# Mutating a two-helix minibinder against an ABC transporter subunit

The starting design is a 65-residue minibinder whose two helices both lie against the target, the ATP-binding protein of a molybdenum ABC transporter from Alphaproteobacteria. All structures here are computed, as is every judgment of whether a mutation helps, harms or preserves binding; nothing is measured.

Target sequence: MSSNEAFNEELNAPFAAAVYARDMQNRDALTRFAVELRDQGVRVGGLVQEVLRNEDGASIGIDIVEIDTGRRIPINRPTKETLDSHSCSLNTSALTESTEALRRAIRENMDLIVLEKFGEQEQKGQGLNDEIFMAIAEEIPLLIAVPEFALDLWQQRSGEMGETLSYDVDAFRRWWSSARQS

Starting design: NEALRERYLKQAAFLSQLRIDLLKRIAELRRAHGGRITPRIRALMDSADTVKRKIARAKEKAAQQ

This is the structural model for those sequences.
Amino acid sequence: MSSNEAFNEELNAPFAAAVYARDMQNRDALTRFAVELRDQGVRVGGLVQEVLRNEDGASIGIDIVEIDTGRRIPINRPTKETLDSHSCSLNTSALTESTEALRRAIRENMDLIVLEKFGEQEQKGQGLNDEIFMAIAEEIPLLIAVPEFALDLWQQRSGEMGETLSYDVDAFRRWWSSARQS
Amino acid sequence: NEALRERYLKQAAFLSQLRIDLLKRIAELRRAHGGRITPRIRALMDSADTVKRKIARAKEKAAQQ
Repeated sequence: MSSNEAFNEELNAPFAAAVYARDMQNRDALTRFAVELRDQGVRVGGLVQEVLRNEDGASIGIDIVEIDTGRRIPINRPTKETLDSHSCSLNTSALTESTEALRRAIRENMDLIVLEKFGEQEQKGQGLNDEIFMAIAEEIPLLIAVPEFALDLWQQRSGEMGETLSYDVDAFRRWWSSARQS
Repeated sequence: NEALRERYLKQAAFLSQLRIDLLKRIAELRRAHGGRITPRIRALMDSADTVKRKIARAKEKAAQQ
């Protein structure tokens, strides 16, 4: 067991950044892990993203998926009509629903919160940033996707207290085992 | 053990800064809402209180090393 794992266990701060490259094609490992744990009876909350694709494999949109309910929150539908009046209203609704879902997962003391992602808004201290750090403050285990270029900022914001993981299910499983021991 | 004490003090420092940041956000959001306490603001306030207790625990553990 590495010295970093022993450090996190001793500090009782079970959170980790799952670091991905911006051009990574298959970003479903976080969702697969969340479903795996849920099938084992673990109460998993939080939000993941699903890229919607047409038959040619081209992206036609992005949904946020709430893990514990399966509720879908559209956040990106690039059509010729997105320049009409509705795109602004959807972004406001998506943020409201997303922050409420995270606060609910915290309030219900979920066994694990998974979150995609520490994105541009969170990097600015906006978006879901308040709820991310509420989860950390309440010591609910948190596994959050962080783009590689934002890892230094994440480590600064998290005081280097959590773990940094490769974006793959085996790394998530090892971390989860260690986190439950604390 | 000296290394463990240092890690608890680092945790206390992180939690202290986290509480400062939470209180700043609470003040910002209350100003934006006319001083009212929304459900989101209440959740932030609860977390700031939780962190206050955790800071004390981390310092206590550091002192026990």

On the binder's first helix, R7, Y8 and Q11 gather around target L11, while K10 pairs with target E160 and rests against M161. Binder F14 and L18 cover a largely nonpolar patch that includes target F133, I136, A137 and M161, and R25 forms a salt bridge with target D130. The second helix runs from R40, near target D130 and E131, past target M134 and A137 to K54, which pairs with target E139.

Mutations are always in the binder, and each design is built from, and compared with, the best design so far.

## 1. R40Y

Binder R40 forms salt bridges with target D130 and E131, but also lies against the like-charged target R103. For R40Y, the predicted verdict on binding is strongly unfavorable, and the starting design stays.

The tyrosine touches target R103, D130 and M134 and hydrogen-bonds to D130 and E131. In this setting, neutral hydrogen bonds may be a poor exchange for salt bridges, even with the repulsion gone.

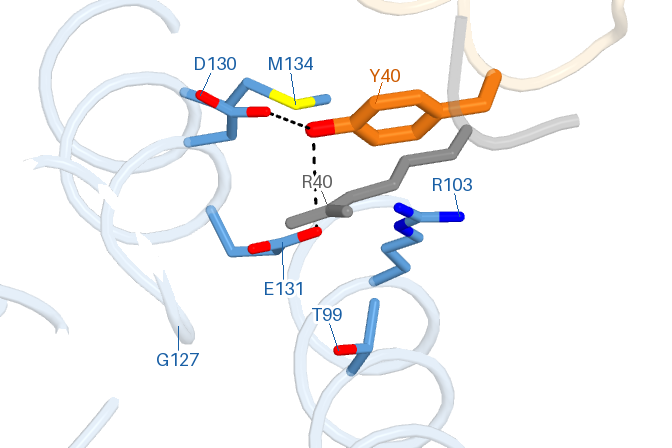
R40Y near target R103, D130, E131 and M134, with the old side chain in gray, the new one in orange and target residues in blue. The close-ups each come from a single predicted structure, whose polar contacts are dashed; only those that persist from model to model count as bonds in the text.

## 2. R25N+R40Y

Binder R25 and R40 both pair with target D130, and R40 also reaches E131 and R103. With R25N+R40Y, the binder is predicted to hold the target more firmly, and both mutations are carried forward.

N25 hydrogen-bonds to target D130, while Y40 now lies against T99 and R103 and hydrogen-bonds to E131. Binder F14 gains target F133 and A137 and L15 gains A137, although F14 leaves G159, L18 leaves A137 and L44 leaves M134. The shorter residue at 25 may let the tyrosine and the helices settle differently. Y40 evidently depends on its context, but without a test of R25N alone, its share of the gain is unknown.

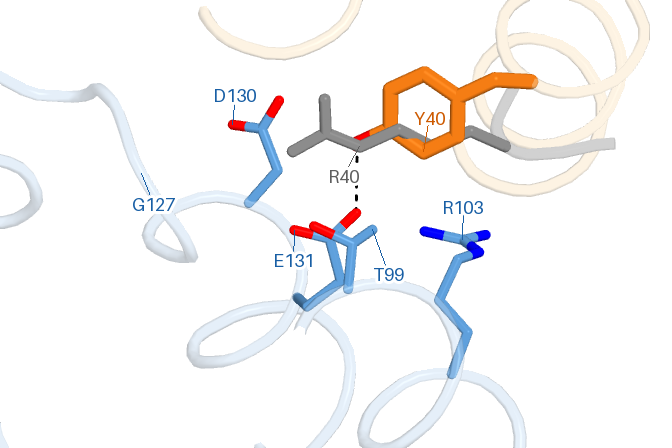
R40Y in the double mutant, with target T99, R103, D130 and E131.

## 3. Y8E+K54E

Binder Y8 only grazes target E10, whereas K54 lies against target A137 and hydrogen-bonds to its backbone. If Y8E+K54E is introduced, predicted binding drops sharply, so neither mutation is kept.

The variant cannot be placed reliably on the target. Both glutamates would face acidic surroundings, target E10 for position 8 and E138 and E139 for position 54. Repulsion is a plausible cause, though the two effects cannot be separated.

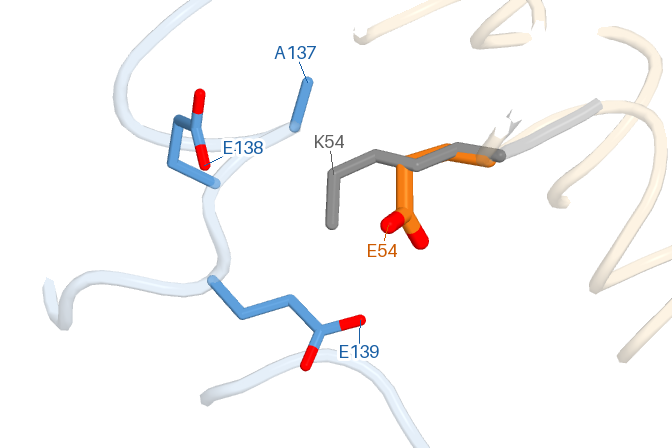
K54E overlaid on the earlier design's pose, beside target A137, E138 and E139.

## 4. L4Q+V51L

Binder L4 brushes target L11, and V51 sits against target M134. After L4Q+V51L, modelled binding moves downward relative to the best design so far, and the pair is dropped.

Q4 makes only a glancing contact with target E10, and L51 still meets M134. These contacts do not explain the decline or show which mutation causes it.

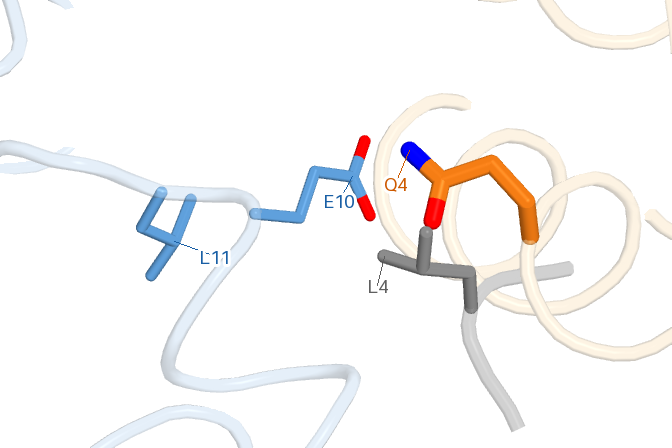
L4Q with target E10 and L11.

## 5. K61F

Binder K61, near the end of the second helix, forms a salt bridge with target E10. There is reason to expect that K61F makes binding much weaker, and it is not retained.

The ring meets target F7, and the binder sits differently. Binder Y8 and Q11 also reach F7 and F14 regains G159, but F14 and L15 lose target A137 and L18 loses M134. Besides removing a charge pair, the mutation may draw the binder toward a peripheral aromatic contact at the expense of the central patch.

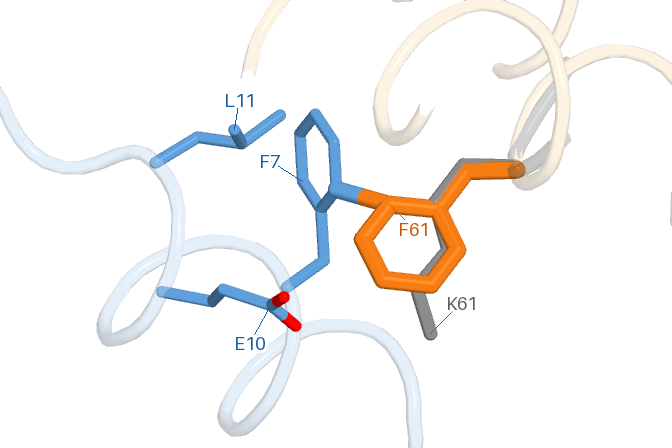
K61F near target F7, E10 and L11, with the old binder overlaid on the new pose.

## 6. Y8F

Binder Y8 has just a light contact with target E10. With Y8F included, the binder is expected to track the best design so far closely, so the tyrosine stays.

F8 finds no consistent partner, while binder Q11 gains a hydrogen bond to target E139. The tyrosine hydroxyl appears to contribute little.

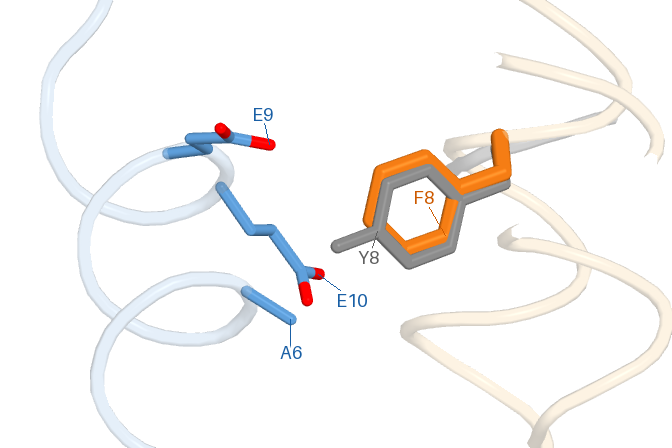
Y8F with target A6, E9 and E10.

## 7. Q11F

Binder Q11 hydrogen-bonds to target N12 and lies against M161. For Q11F, the computed verdict on binding is favorable, and the mutation joins R25N+R40Y in the best design so far.

F11 gives up the hydrogen bond but spans target A137, E139 and M161. Binder K54 also gains a salt bridge with E139, and Y40 rests more closely against target E131. The ring probably extends the nonpolar surface buried by neighboring binder F14, which suits this patch better than a polar amide does.

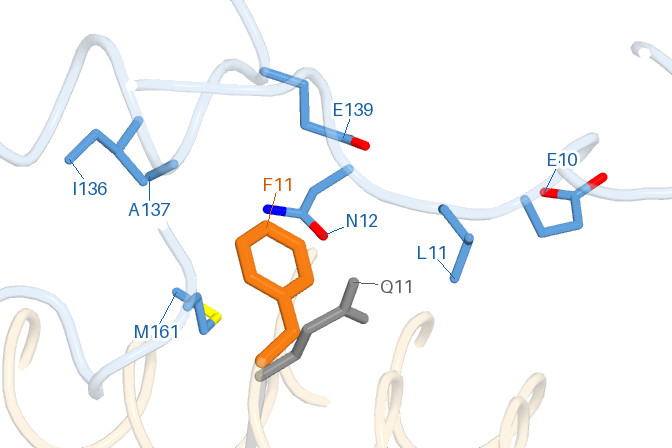
Q11F among target N12, I136, A137, E139 and M161.

## 8. Y8V+K10L

Binder Y8 now skims target L11, and K10 lies along target M161. With Y8V+K10L, the binder is predicted to hold the target far less firmly, and both mutations are discarded.

No dependable binding arrangement emerges. Valine is a comparatively poor helix former, and leucine removes a positive charge near target E160, so either could contribute.

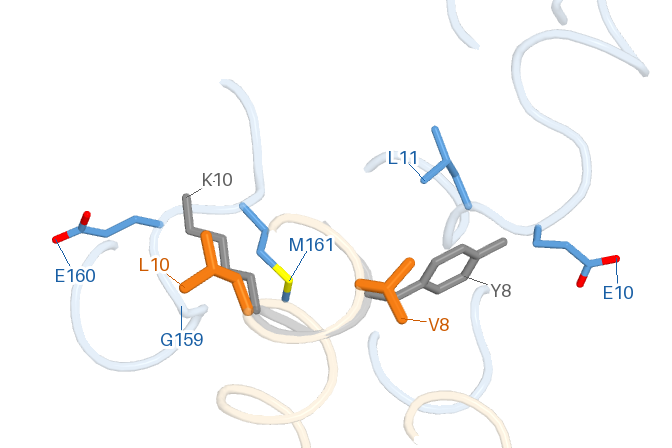
Y8V+K10L overlaid on the earlier design's pose, near target E10, L11, E160 and M161.

## 9. K10F+K61I

Binder K10 contacts target M161, while K61 has no regular partner in the best design so far. If K10F+K61I is made, computed binding falls steeply, and both lysines stay.

Again, the binder's position on the target is uncertain. Losing positive charge beside an acidic surface may be responsible, but the loss cannot be assigned to one site.

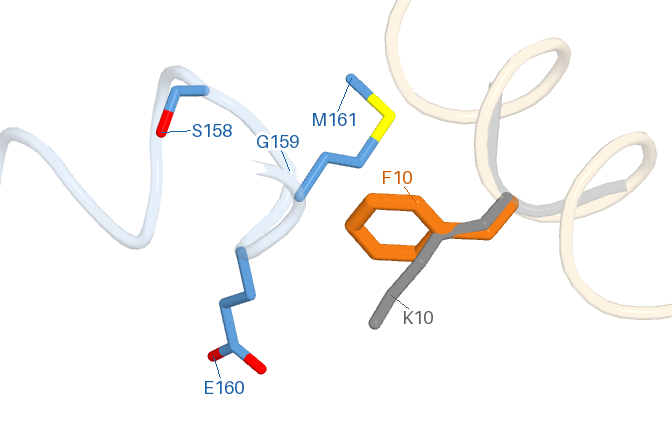
K10F overlaid on the earlier design's pose, with target S158, G159, E160 and M161.

## 10. Y8H

Binder Y8 makes marginal contact with target L11. After Y8H, modelled binding moves neither up nor down appreciably, and the mutation is not adopted.

H8 rests against target L11. A fuller contact without a benefit suggests that this position carries little of the interface.

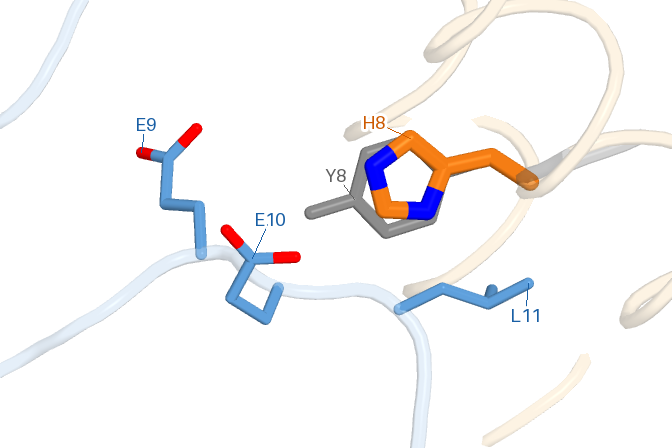
Y8H with target E9, E10 and L11.

## 11. R7M

Binder R7 lies against target L11. R7M is expected to make binding far weaker, so the arginine is retained.

M7 has no lasting contact with the target, the binder moves, and its F11 loses target A137. Arginine may help hold the first helix in register through its reach or its charge. No salt bridge is seen for it, however, and the contacts only partly explain so large an effect.

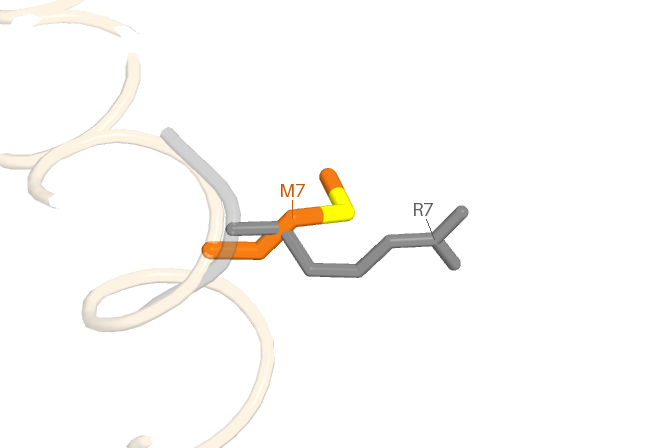
R7M with the old binder overlaid on the new pose and no target residue close enough to draw.

## 12. Y8L

Binder Y8 again starts from its faint contact with target L11. With Y8L, the binder is predicted to perform about as well as the best design so far, which remains unchanged.

L8 settles against target L11. Since leucine does as well as phenylalanine and histidine, an aromatic ring seems unnecessary here.

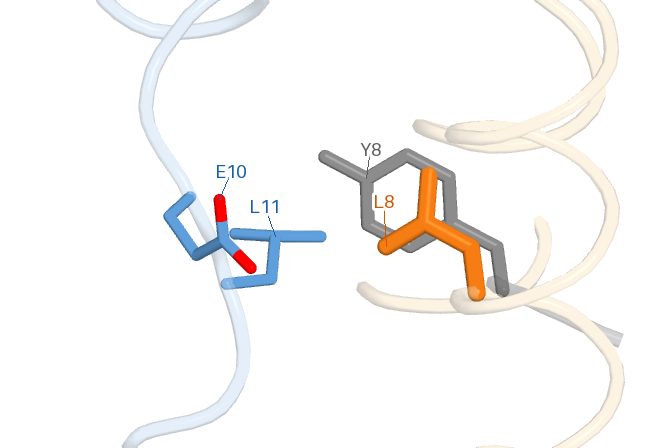
Y8L with target E10 and L11.

## 13. K10L

Binder K10 rests on target M161, next to E160. For K10L alone, the predicted verdict is strongly unfavorable, and the lysine stays.

L10 still touches target M161, but binder F11 loses target A137. K10L is thus enough to cause a large loss without Y8V. Since the phenylalanine variant in design 9 also fares poorly, nonpolar contact alone seems insufficient here. Lysine's flexibility or its attraction to target E160 may matter, although the best design so far shows no salt bridge between them.

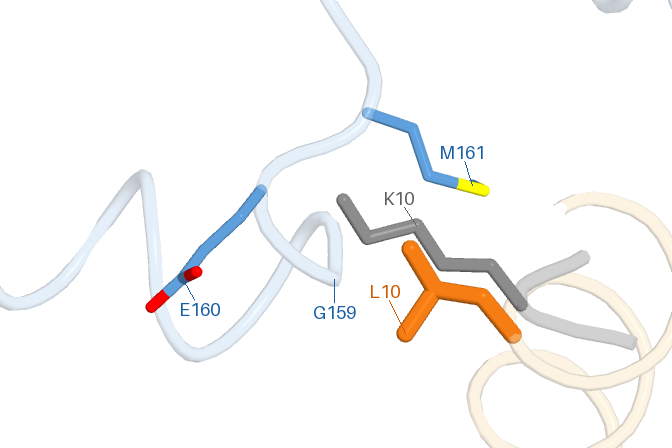
K10L with target G159, E160 and M161.

## 14. K61R

Binder K61 has no persistent contact with the target. With K61R, the binder is computed to hold the target about as firmly, and the mutation is left out.

R61 likewise finds no regular partner. Arginine preserves a flexible, positive side chain near target E9 and E10, which may be why it is tolerated where phenylalanine is not.

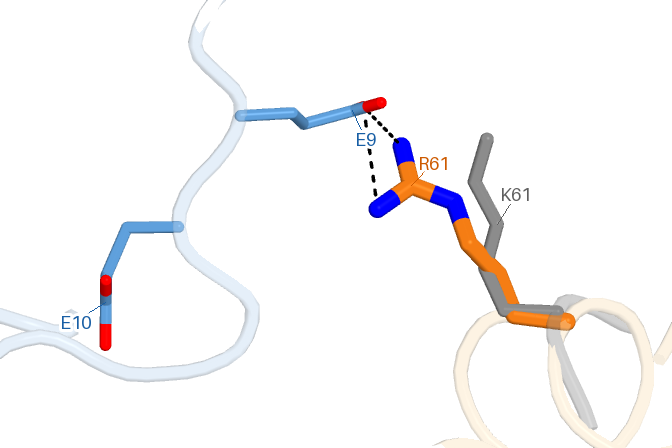
K61R with target E9 and E10.

## 15. A3E

Binder A3, near the start of the first helix, does not engage the target consistently. If A3E is introduced, predicted binding stays essentially level, and the alanine is kept.

E3 also remains out of regular contact. The added charge is presumably too far from the interface to matter.

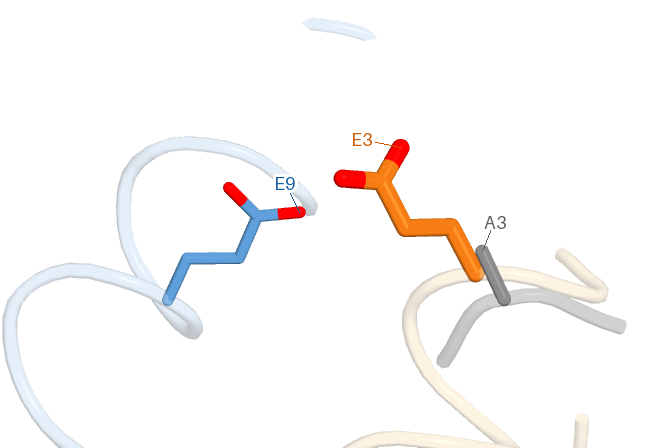
A3E with target E9.

## 16. Y8F+Y40K

Binder Y8 grazes target L11, while Y40 lies against target T99 and E131 and hydrogen-bonds to the latter. After Y8F+Y40K, modelled binding shows no clear movement, and neither mutation is carried forward.

F8 meets target E10. K40 forms a salt bridge with target E131 but brings a positive charge back beside R103, and these effects may cancel. Elsewhere, binder K10 hydrogen-bonds to the backbone of target E160, and F14 reaches R157. Y8F was neutral earlier, so lysine appears to be an acceptable alternative at position 40 when N25 is present.

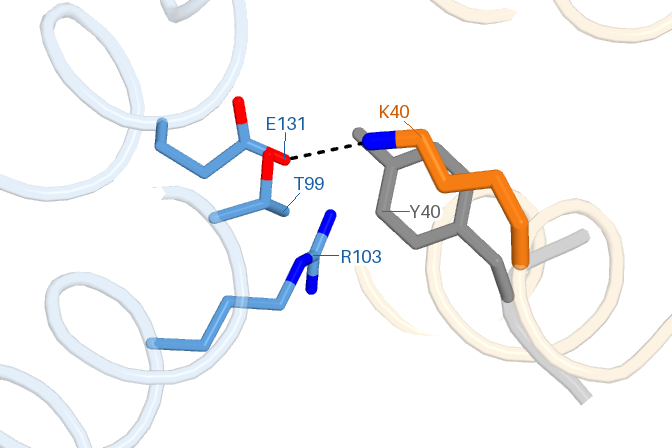
Y40K with target T99, R103 and E131.

## What the target favors in a binder

The best design overall is design 7, which carries Q11F+R25N+R40Y. It is predicted to bind far better than the starting design, and its interface is modelled with confidence.

Final design: NEALRERYLKFAAFLSQLRIDLLKNIAELRRAHGGRITPYIRALMDSADTVKRKIARAKEKAAQQ

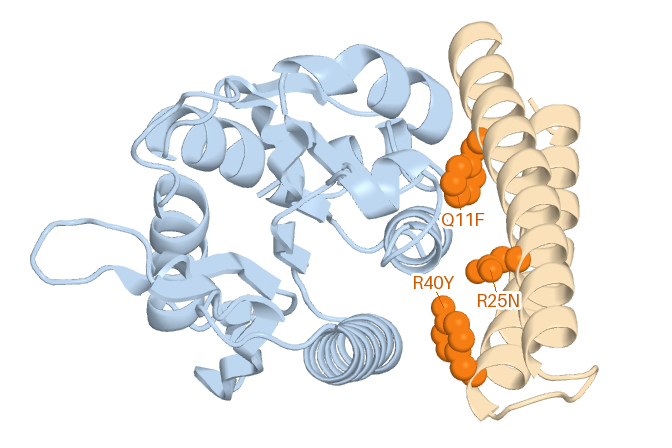
The final complex, with the target in pale blue, the binder in pale orange and side chains that differ from the start as orange spheres.

The predictions favor a nonpolar center. Binder F11, F14, L15 and L18 cover target F133, M134, I136, A137 and M161, with V51 joining from the second helix. The gain from an aromatic ring at 11 is shown directly, whereas the roles of 14, 15 and 18 are inferred from contacts.

Around target R103, D130 and E131, the predictions favor hydrogen-bonding or charged partners, chosen together. Binder N25 works with Y40, and apparently with K40, but Y40 alongside R25 does poorly. Binder S47 and the backbone of A43 also hydrogen-bond to target R103.

At the rim, the predictions favor long, positive side chains: binder R7, K10, lysine or arginine at 61, and probably K54, which pairs with target E139. Position 3 tolerates glutamate, and position 8 accepts phenylalanine, histidine or leucine, all without gain. The changes to avoid are the nonpolar replacements tried at 7, 10 and 61, and the pairs Y8E+K54E and L4Q+V51L. Several large predicted losses coincide with the first helix losing contact with target A137, so new contacts at the edge appear not to be worth disturbing the center.